Mutations in a minibinder against a bacterial Aha1-like domain

The starting design was a helical minibinder of 69 residues that met its target through its second, third and fourth helices and the loop between the latter two. The target was a bacterial Activator of Hsp90 ATPase homologue 1/2-like C-terminal domain-containing protein. Nothing was measured at the bench; all structures and effects on binding were computed.

Target sequence: MKKNLILTKERHIDATPLKVWTILTDNEWIEQWLGVQMITDWQTGSPIAFTFVYKDKEVKDKGTLLHFEAEKKLSYNYWSVFSATEDSPENYSAITFTITPEGNGILLQMTQDNIPSQVMLAHAEKNWTETLDTIKKLAEEETQWLLMNRQ

Starting binder sequence: MTAEEIIAELMKKMDPEDRELFQFLVRMVADAVKNGDEREDKAYRSQYMQQPFAKSDEEYEALEKLRNQ

Structure prediction before any mutation:
């Protein structure tokens, strides 16, 4: 029987909500942490195409924007033809990011649902750990520079 | 067994439609490794990360073995 497992991960980020929001929603940043572009109107209910080019072919996966609350919450779902599953609602995973104040920075939380096995959960955790570390690094680069140059 | 040997054995057991999809993923992973292309590797990982695909843990683990060699 297929399991419906959920992954939740958090990172404290020493950056503004606006900087983190921009990293999550601007394709120049998105490509750096996700490796693809998110093509969408950024309106709740709009389709999302997740695109990249491989050997002169554009590979597209798809989703829908579920929640878009600037500097607070981004949620979308995701399905790929490579999953070898039907394009139907039960085969999508929902990804949710929330940004909340924490100390002098923010807490970024990510949740992913509909993970079918413990093996797949471990894989998702490893890859999200690396991805969230990349997001944190990108967001803190300017802050780290300012701290290093205080006198 | 090598990743390539494991993959070959898995593909013998697949129906044609699943084999074509799996073979595409295998080629994509192999090319990313061969060329050292971080963007292609990241694009592959993001697909797998946002929706675990592969009909079995065995298929997934074979792709990861190929990716990490």
């Amino acid at each position: 029987m297929k399991k419906n497992l959920i992954l939740t991960k958090e990172r404290h980020i020493d950056a503004t909500p606006l900087k983190v929001w921009t990293i999550l929603t601007d394709n120049e940043w998105i490509e750096q942490w996700l490796g693809v572009q998110m093509i969408t109107d950024w309106q709740t209910g709009s389709p999302i195409a997740f695109t990249f080019v491989y050997k002169d072919k554009e590979v597209k996966d798809k989703g829908t924007l579920l929640h878009f609350e600037a500097e607070k919450k981004l949620s979308y779902n995701y399905w790929s033809v490579f999953s070898a599953t039907e394009d139907s609602p039960e085969n999508y995973s929902a990804i949710t990011f929330t940004i909340t104040p924490e100390g002098n920075g923010i807490l970024l939380q990510m949740t992913q649902d509909n993970i079918p096995s413990q093996v797949m959960l471990a894989h998702a955790e490893k890859n999200w750990t690396e991805t969230l570390d990349t997001i944190k690094k990108l967001a803190e680069e300017e802050t780290q520079w300012l701290l290093m140059n205080r006198q | 067994m090598t990743a390539e040997e494991i993959i070959a054995e898995l593909m013998k057991k697949m129906d044609p439609e699943d084999r074509e999809l799996f073979q595409f993923l295998v080629r994509m992973v192999a090319d990313a490794v061969k060329n050292g292309d971080e963007r292609e590797d990241k694009a592959y990982r993001s697909q797998y990360m946002q929706q675990p695909f592969a009909k079995s843990d065995e298929e997934y683990e074979a792709l990861e073995k190929l990716r990490n060699q």

Binder helix 2 lay against target Y54 and F82, and helix 3 ran past target F52 and L34 toward W128. The loop reached target Y78 and W79, and helix 4 rested on target V119, M120 and H123. Each mutant was made from the parent, meaning the best design up to that point, and compared with it. All mutations were in the binder.

M to Q at position 49 with Q to N at position 51 was predicted to be unfavorable for binding. Binder M49 had rested against target N127, W128 and T131, while Q51 hydrogen-bonded to the target backbone at S80 and N91. The mutant could not be placed reliably, so contacts offered no explanation.

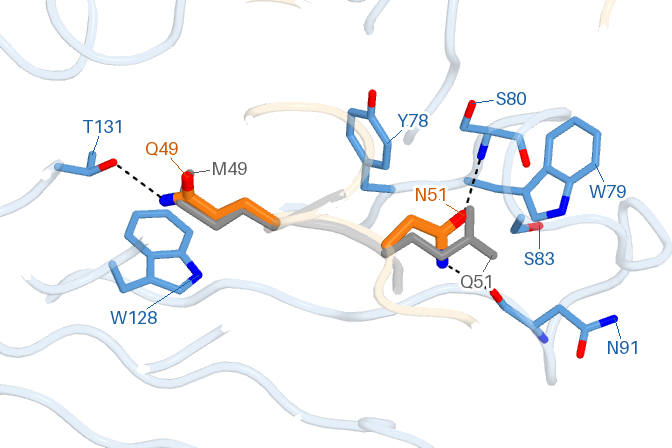
M to Q at position 49 and Q to N at position 51, with old side chains gray, new ones orange, and target residues including Y78 and W128 blue. Only one of the repeated predictions is pictured each time, with dashes for its possible hydrogen bonds; the discussion ignores those that don't recur across predictions.

The modelled consequence of Y to H at position 48 with Q to T at position 51 was preserved binding. Histidine gave up the tyrosine's contact with target H123 and only grazed N127. Threonine lost the glutamine's hydrogen bonds but stayed against target Y78, suggesting that those bonds were dispensable. The parent was kept.

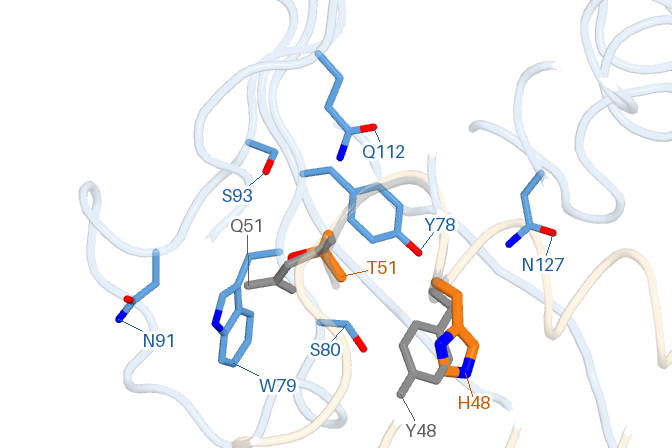
Y to H at position 48 and Q to T at position 51, with target Y78, S80 and N127.

The predicted outcome of A to G at position 43 was a large loss of target engagement. The alanine methyl had touched target F52, and no dependable placement emerged for the mutant. Glycine removes that nonpolar contact and tends to loosen a helix, and either effect could have contributed.

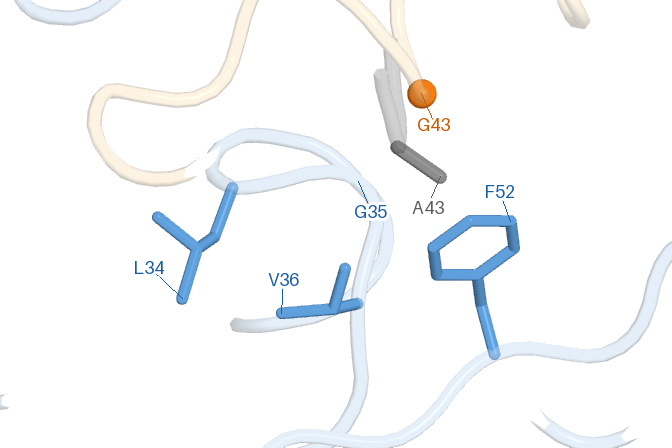
A to G at position 43, with target L34, G35, V36 and F52.

The model suggested that Q to L at position 51 left affinity about where it was, and the parent stood. Leucine kept the contacts with target Y78, W79 and S83 without the hydrogen bonds, so covering this partly aromatic surface appeared to be enough.

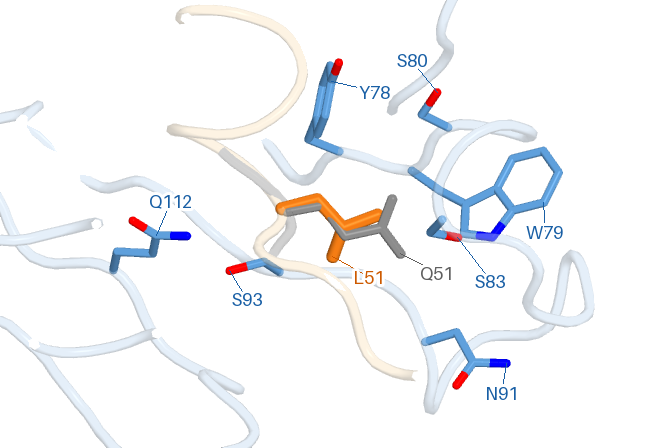
Q to L at position 51, with target Y78, W79 and S83.

F to I at position 53 had no clear effect on predicted binding and was not adopted. Phenylalanine had touched target F82 and S83, whereas isoleucine reached only F82. The binder loop apparently did not need an aromatic ring here.

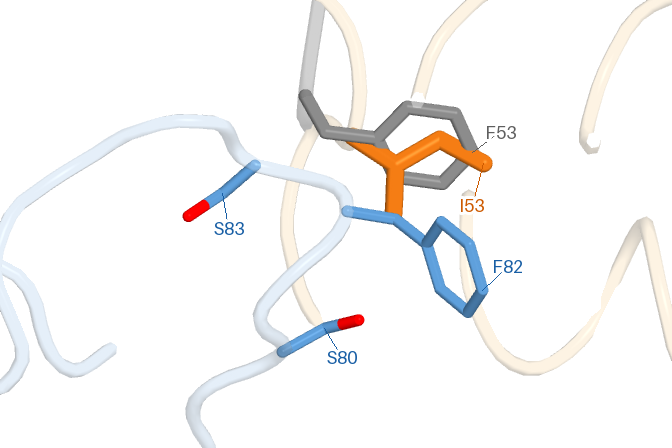
F to I at position 53, with target S80, F82 and S83.

The computed consequence of D to R at position 18 was strengthened binding. Aspartate, on helix 2, had scarcely reached target A84. Arginine lay against it and hydrogen-bonded to the backbone of target F82, plausibly because its long side chain can deliver a donor to a carbonyl, which aspartate cannot. This mutant became the parent.

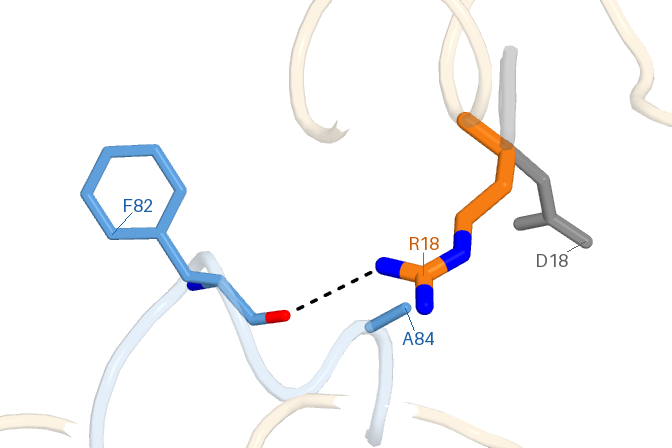
D to R at position 18, with target F82 and A84.

For modelled engagement of the target, F to G at position 24 was a loss. The ring had spanned target Y54, V59 and F82, and glycine held no lasting contact. Binder M28 also came away from target F52. A new hydrogen bond from binder Y60 to target H123 evidently did not make up for the uncovered hydrophobic patch.

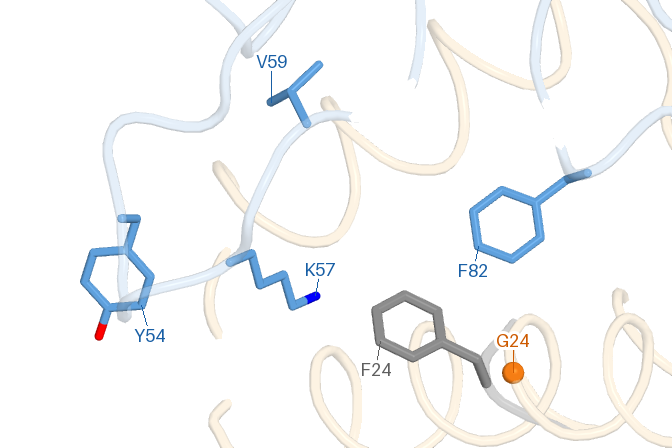
F to G at position 24, with target Y54, V59 and F82.

The model suggested that E to I at position 40 with F to Q at position 53 left affinity higher than before. Isoleucine kept the glutamate's contact with target Y54 and added F52, putting a nonpolar group beside two rings. Residue 53 moved from target F82 to P116, and binder R67 no longer sat near the like charge of target K126. Neither mutation could be credited alone, and both were carried forward.

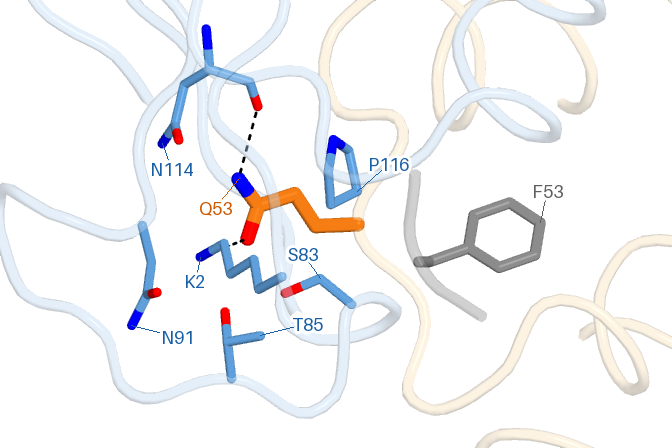
F to Q at position 53, with target K2, N114 and P116 and the old binder overlaid on the new pose.

R to D at position 27 was predicted to have little or no effect on binding. The hydrogen bond to target Y54 came from the binder backbone and survived, which probably explains why reversing the charge was tolerated. Binder I40 lost touch with target F52, and the parent was retained.

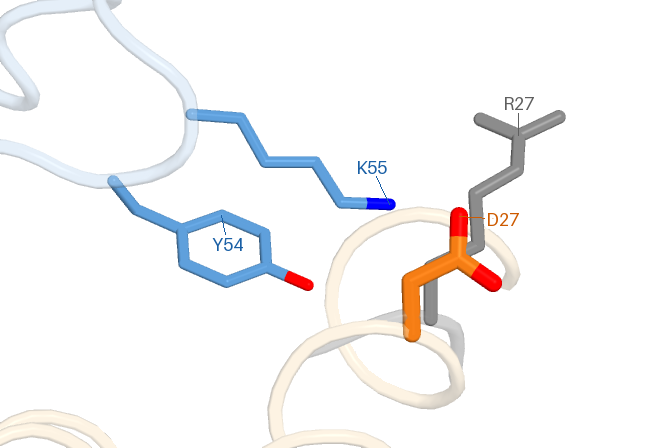
R to D at position 27, with target Y54 and K55.

The expected consequence of M to Y at position 49 with P to V at position 52 was weakened binding. Tyrosine hydrogen-bonded to target T131 where methionine had nestled against it, and a backbone hydrogen bond to target W128 disappeared. Valine kept the proline's contacts with target I115, P116 and M120. A bulky ring or a more flexible loop could have been responsible.

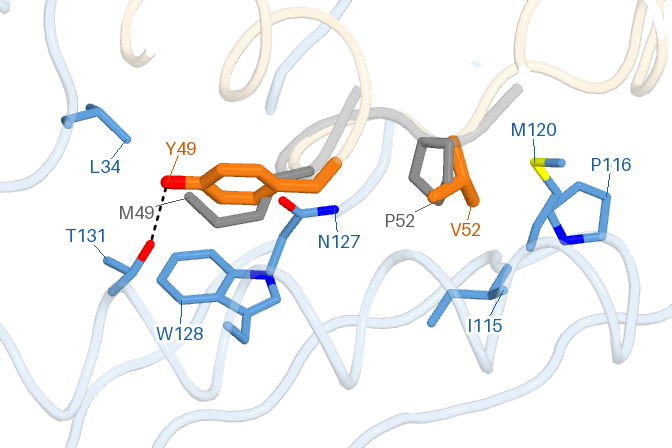
M to Y at position 49 and P to V at position 52, with target P116, W128 and T131.

The outcome of D to R at position 31 for predicted engagement was a large loss. Aspartate had formed a hydrogen bond with target Y54 and a salt bridge with target K55. Arginine made neither and presumably repelled the lysine. Further along helix 2, binder F24 and L21 lost contact with target Y54 and F82, respectively.

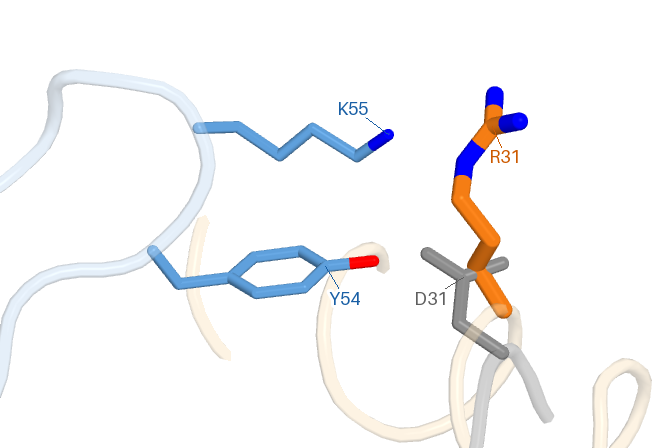
D to R at position 31, with target Y54 and K55.

According to the model, A to T at position 43 with D to V at position 57 left affinity far lower than before. Threonine still touched target F52 and added a hydrogen bond to the G35 backbone, while valine stayed on target V119 but lost the hydrogen bond to S117. Binder L21 and F24 both left target F82. Crowding at position 43 was a possible cause, but the mutations were not separated.

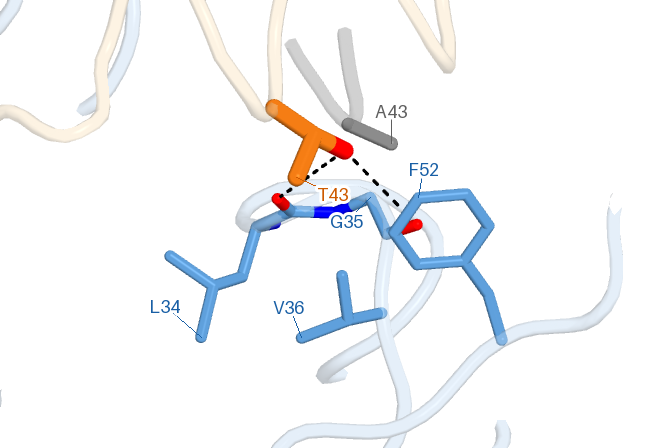
A to T at position 43, with target G35 and F52.

R to S at position 45 was strongly unfavorable for predicted binding. Arginine had made a salt bridge with target E130 and a hydrogen bond with N127, which the short, neutral serine hardly reached. Binder L21 and F24 also lost contacts, suggesting that this charge pair helped to seat the whole binder.

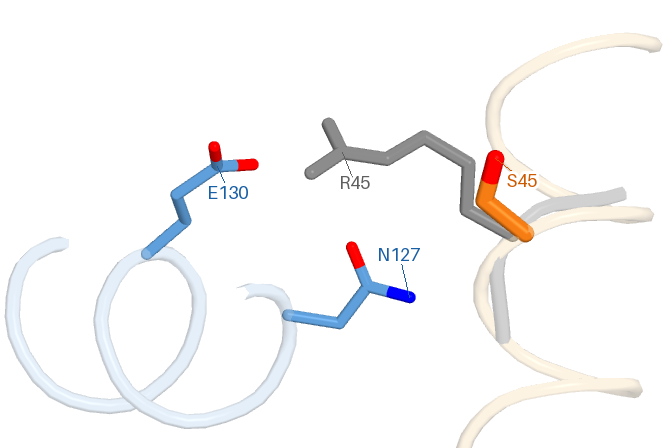
R to S at position 45, with target N127 and E130.

L to I at position 21 preserved binding in the model, and the parent was unchanged. Leucine had touched target V81 and F82, and isoleucine kept only F82, so the V81 contact seemed to matter little.

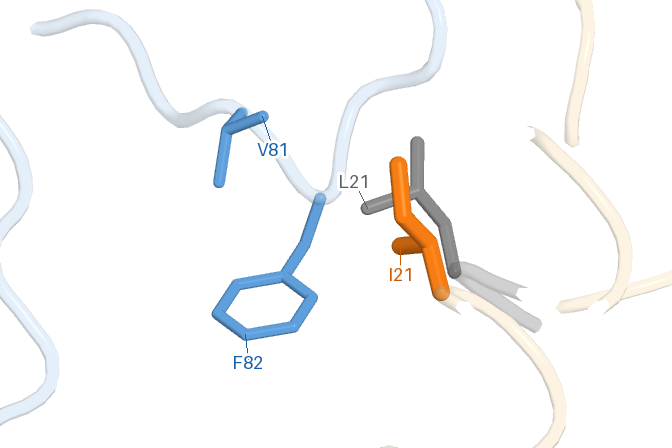
L to I at position 21, with target V81 and F82.

The computed outcome of K to V at position 55 was an improvement in engagement. Lysine had only brushed target S83, and valine only brushed M120. Nearby, however, binder Q51 gained a hydrogen bond to target T85, binder Q53 met target N114, and binder A54 paired backbone to backbone with target A84. Valine may have acted by reshaping the loop, and it was carried forward.

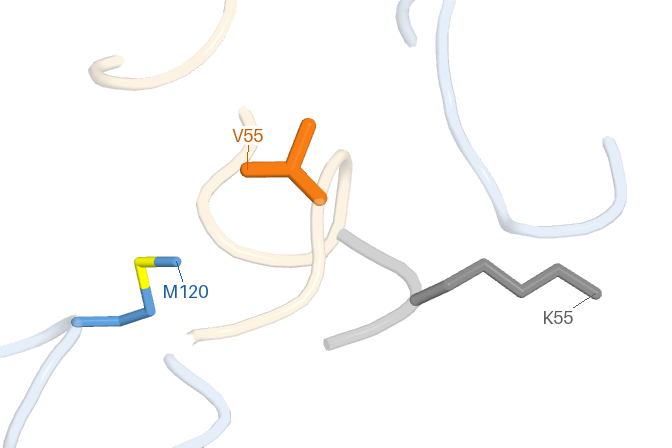
K to V at position 55, with target M120 and the old binder overlaid on the new pose.

The model suggested that R to L at position 39 left affinity much lower than before. Arginine had hydrogen-bonded to the backbone of target V53, which a leucine side chain cannot do. The mutant had no trustworthy docked arrangement, so that explanation remained tentative.

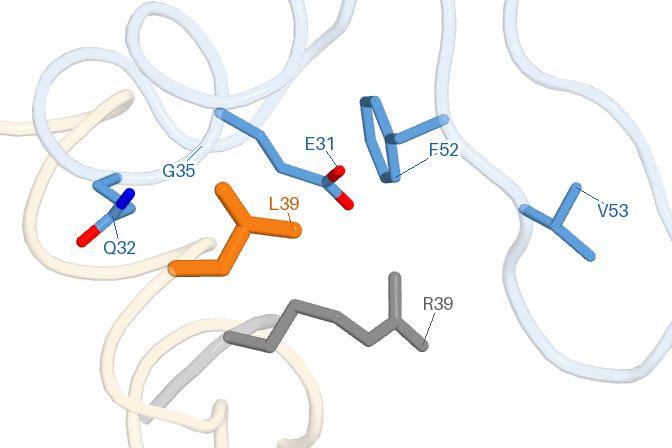
R to L at position 39, with target Q32, F52 and V53 and the mutant overlaid on the parent's pose.

R to K at position 18 with L to F at position 21 was unfavorable for modelled binding. Lysine kept the charge but lost the hydrogen bond to the target F82 backbone and most of the contact with A84. Phenylalanine touched target S83 as well as F82, while binder L25 lost its hold on F82. Either the missing bond or the added bulk could have mattered.

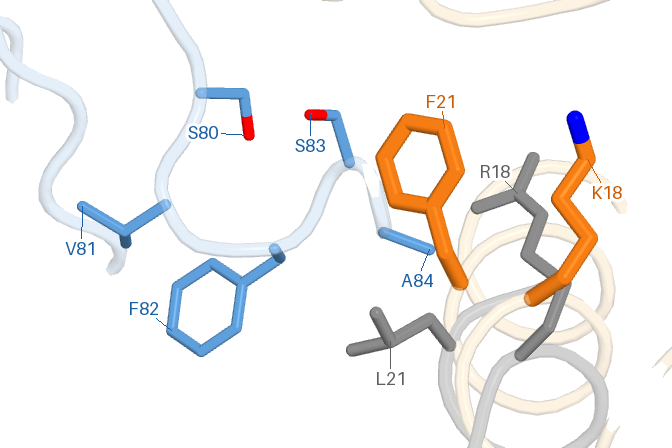
R to K at position 18 and L to F at position 21, with target F82, S83 and A84.

The predicted consequence of L to K at position 21 with Y to V at position 48 was strengthened binding. Lysine lay against target F82 as leucine had, and neither residue at position 48 made a persistent target contact. Binder Q53 gained a hydrogen bond to target N114, but contacts at the mutated sites did not explain the result. Both mutations entered the parent.

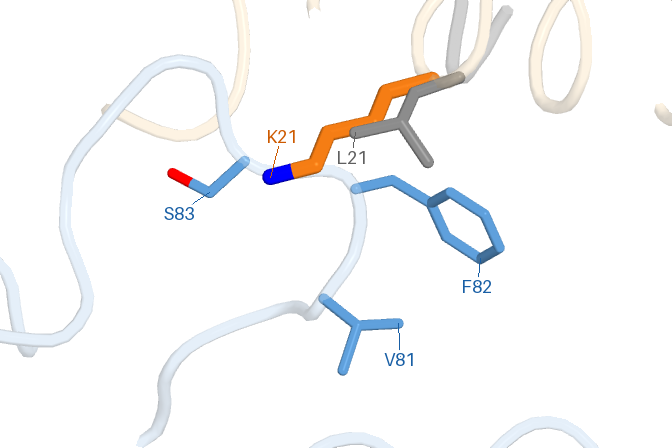
L to K at position 21, with target V81, F82 and S83.

The outcome of F to G at position 24 with Q to R at position 51 was a large loss in computed engagement. Glycine gave up target Y54 and V59 and barely reached F82. Arginine stayed against target Y78 and W79 and bonded to S80, but lost the hydrogen bonds to S83, T85 and N91. The glycine alone had hurt an earlier parent, so it probably contributed, while the arginine's share was unknown.

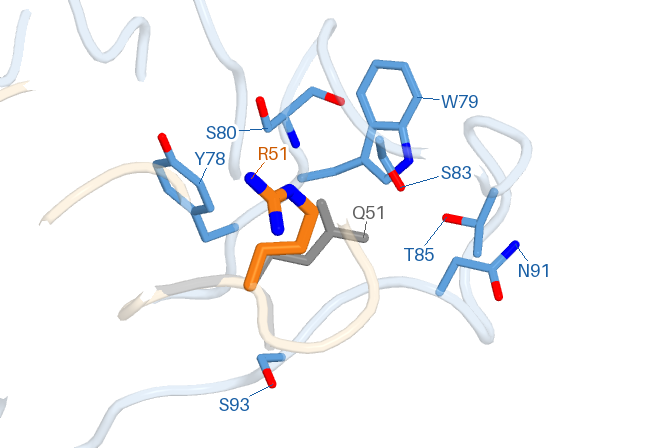
Q to R at position 51, with target Y78, W79 and S80.

The best design overall carried D to R at position 18, L to K at position 21, E to I at position 40, Y to V at position 48, F to Q at position 53 and K to V at position 55. It ranked far above the start, and its interface was predicted with confidence.

Final binder sequence: MTAEEIIAELMKKMDPERREKFQFLVRMVADAVKNGDERIDKAYRSQVMQQPQAVSDEEYEALEKLRNQ

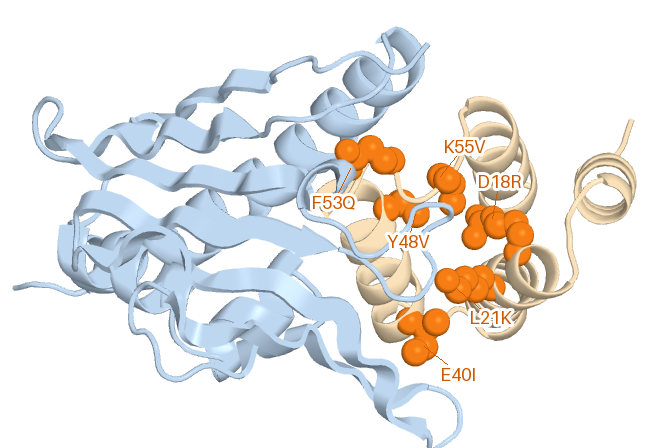
The whole final complex, with the target pale blue, the binder pale orange and side chains that differ from the start as orange spheres.

The predictions favored a binder that covered target F52, Y54 and F82 with nonpolar groups, notably an aromatic ring at binder position 24 and a small alanine at 43. Around these they favored an acid at 31 facing target K55, arginine at 45 facing target E130, and arginines at 18 and 39 reaching the target backbone. Valine suited loop position 55. Isoleucine at 40, methionine at 49 and glutamine at 53 also belonged to the favored interface, although their support came from paired mutations.

Binder positions 21, 27, 48, 51 and 53 tolerated at least some changes in chemistry. The predictions argued against glycine at 24 or 43, a positive charge at 31, and shorter neutral replacements for the arginines at 39 and 45. Less certainly, they also argued against extra bulk at 43 and polar replacements at 49.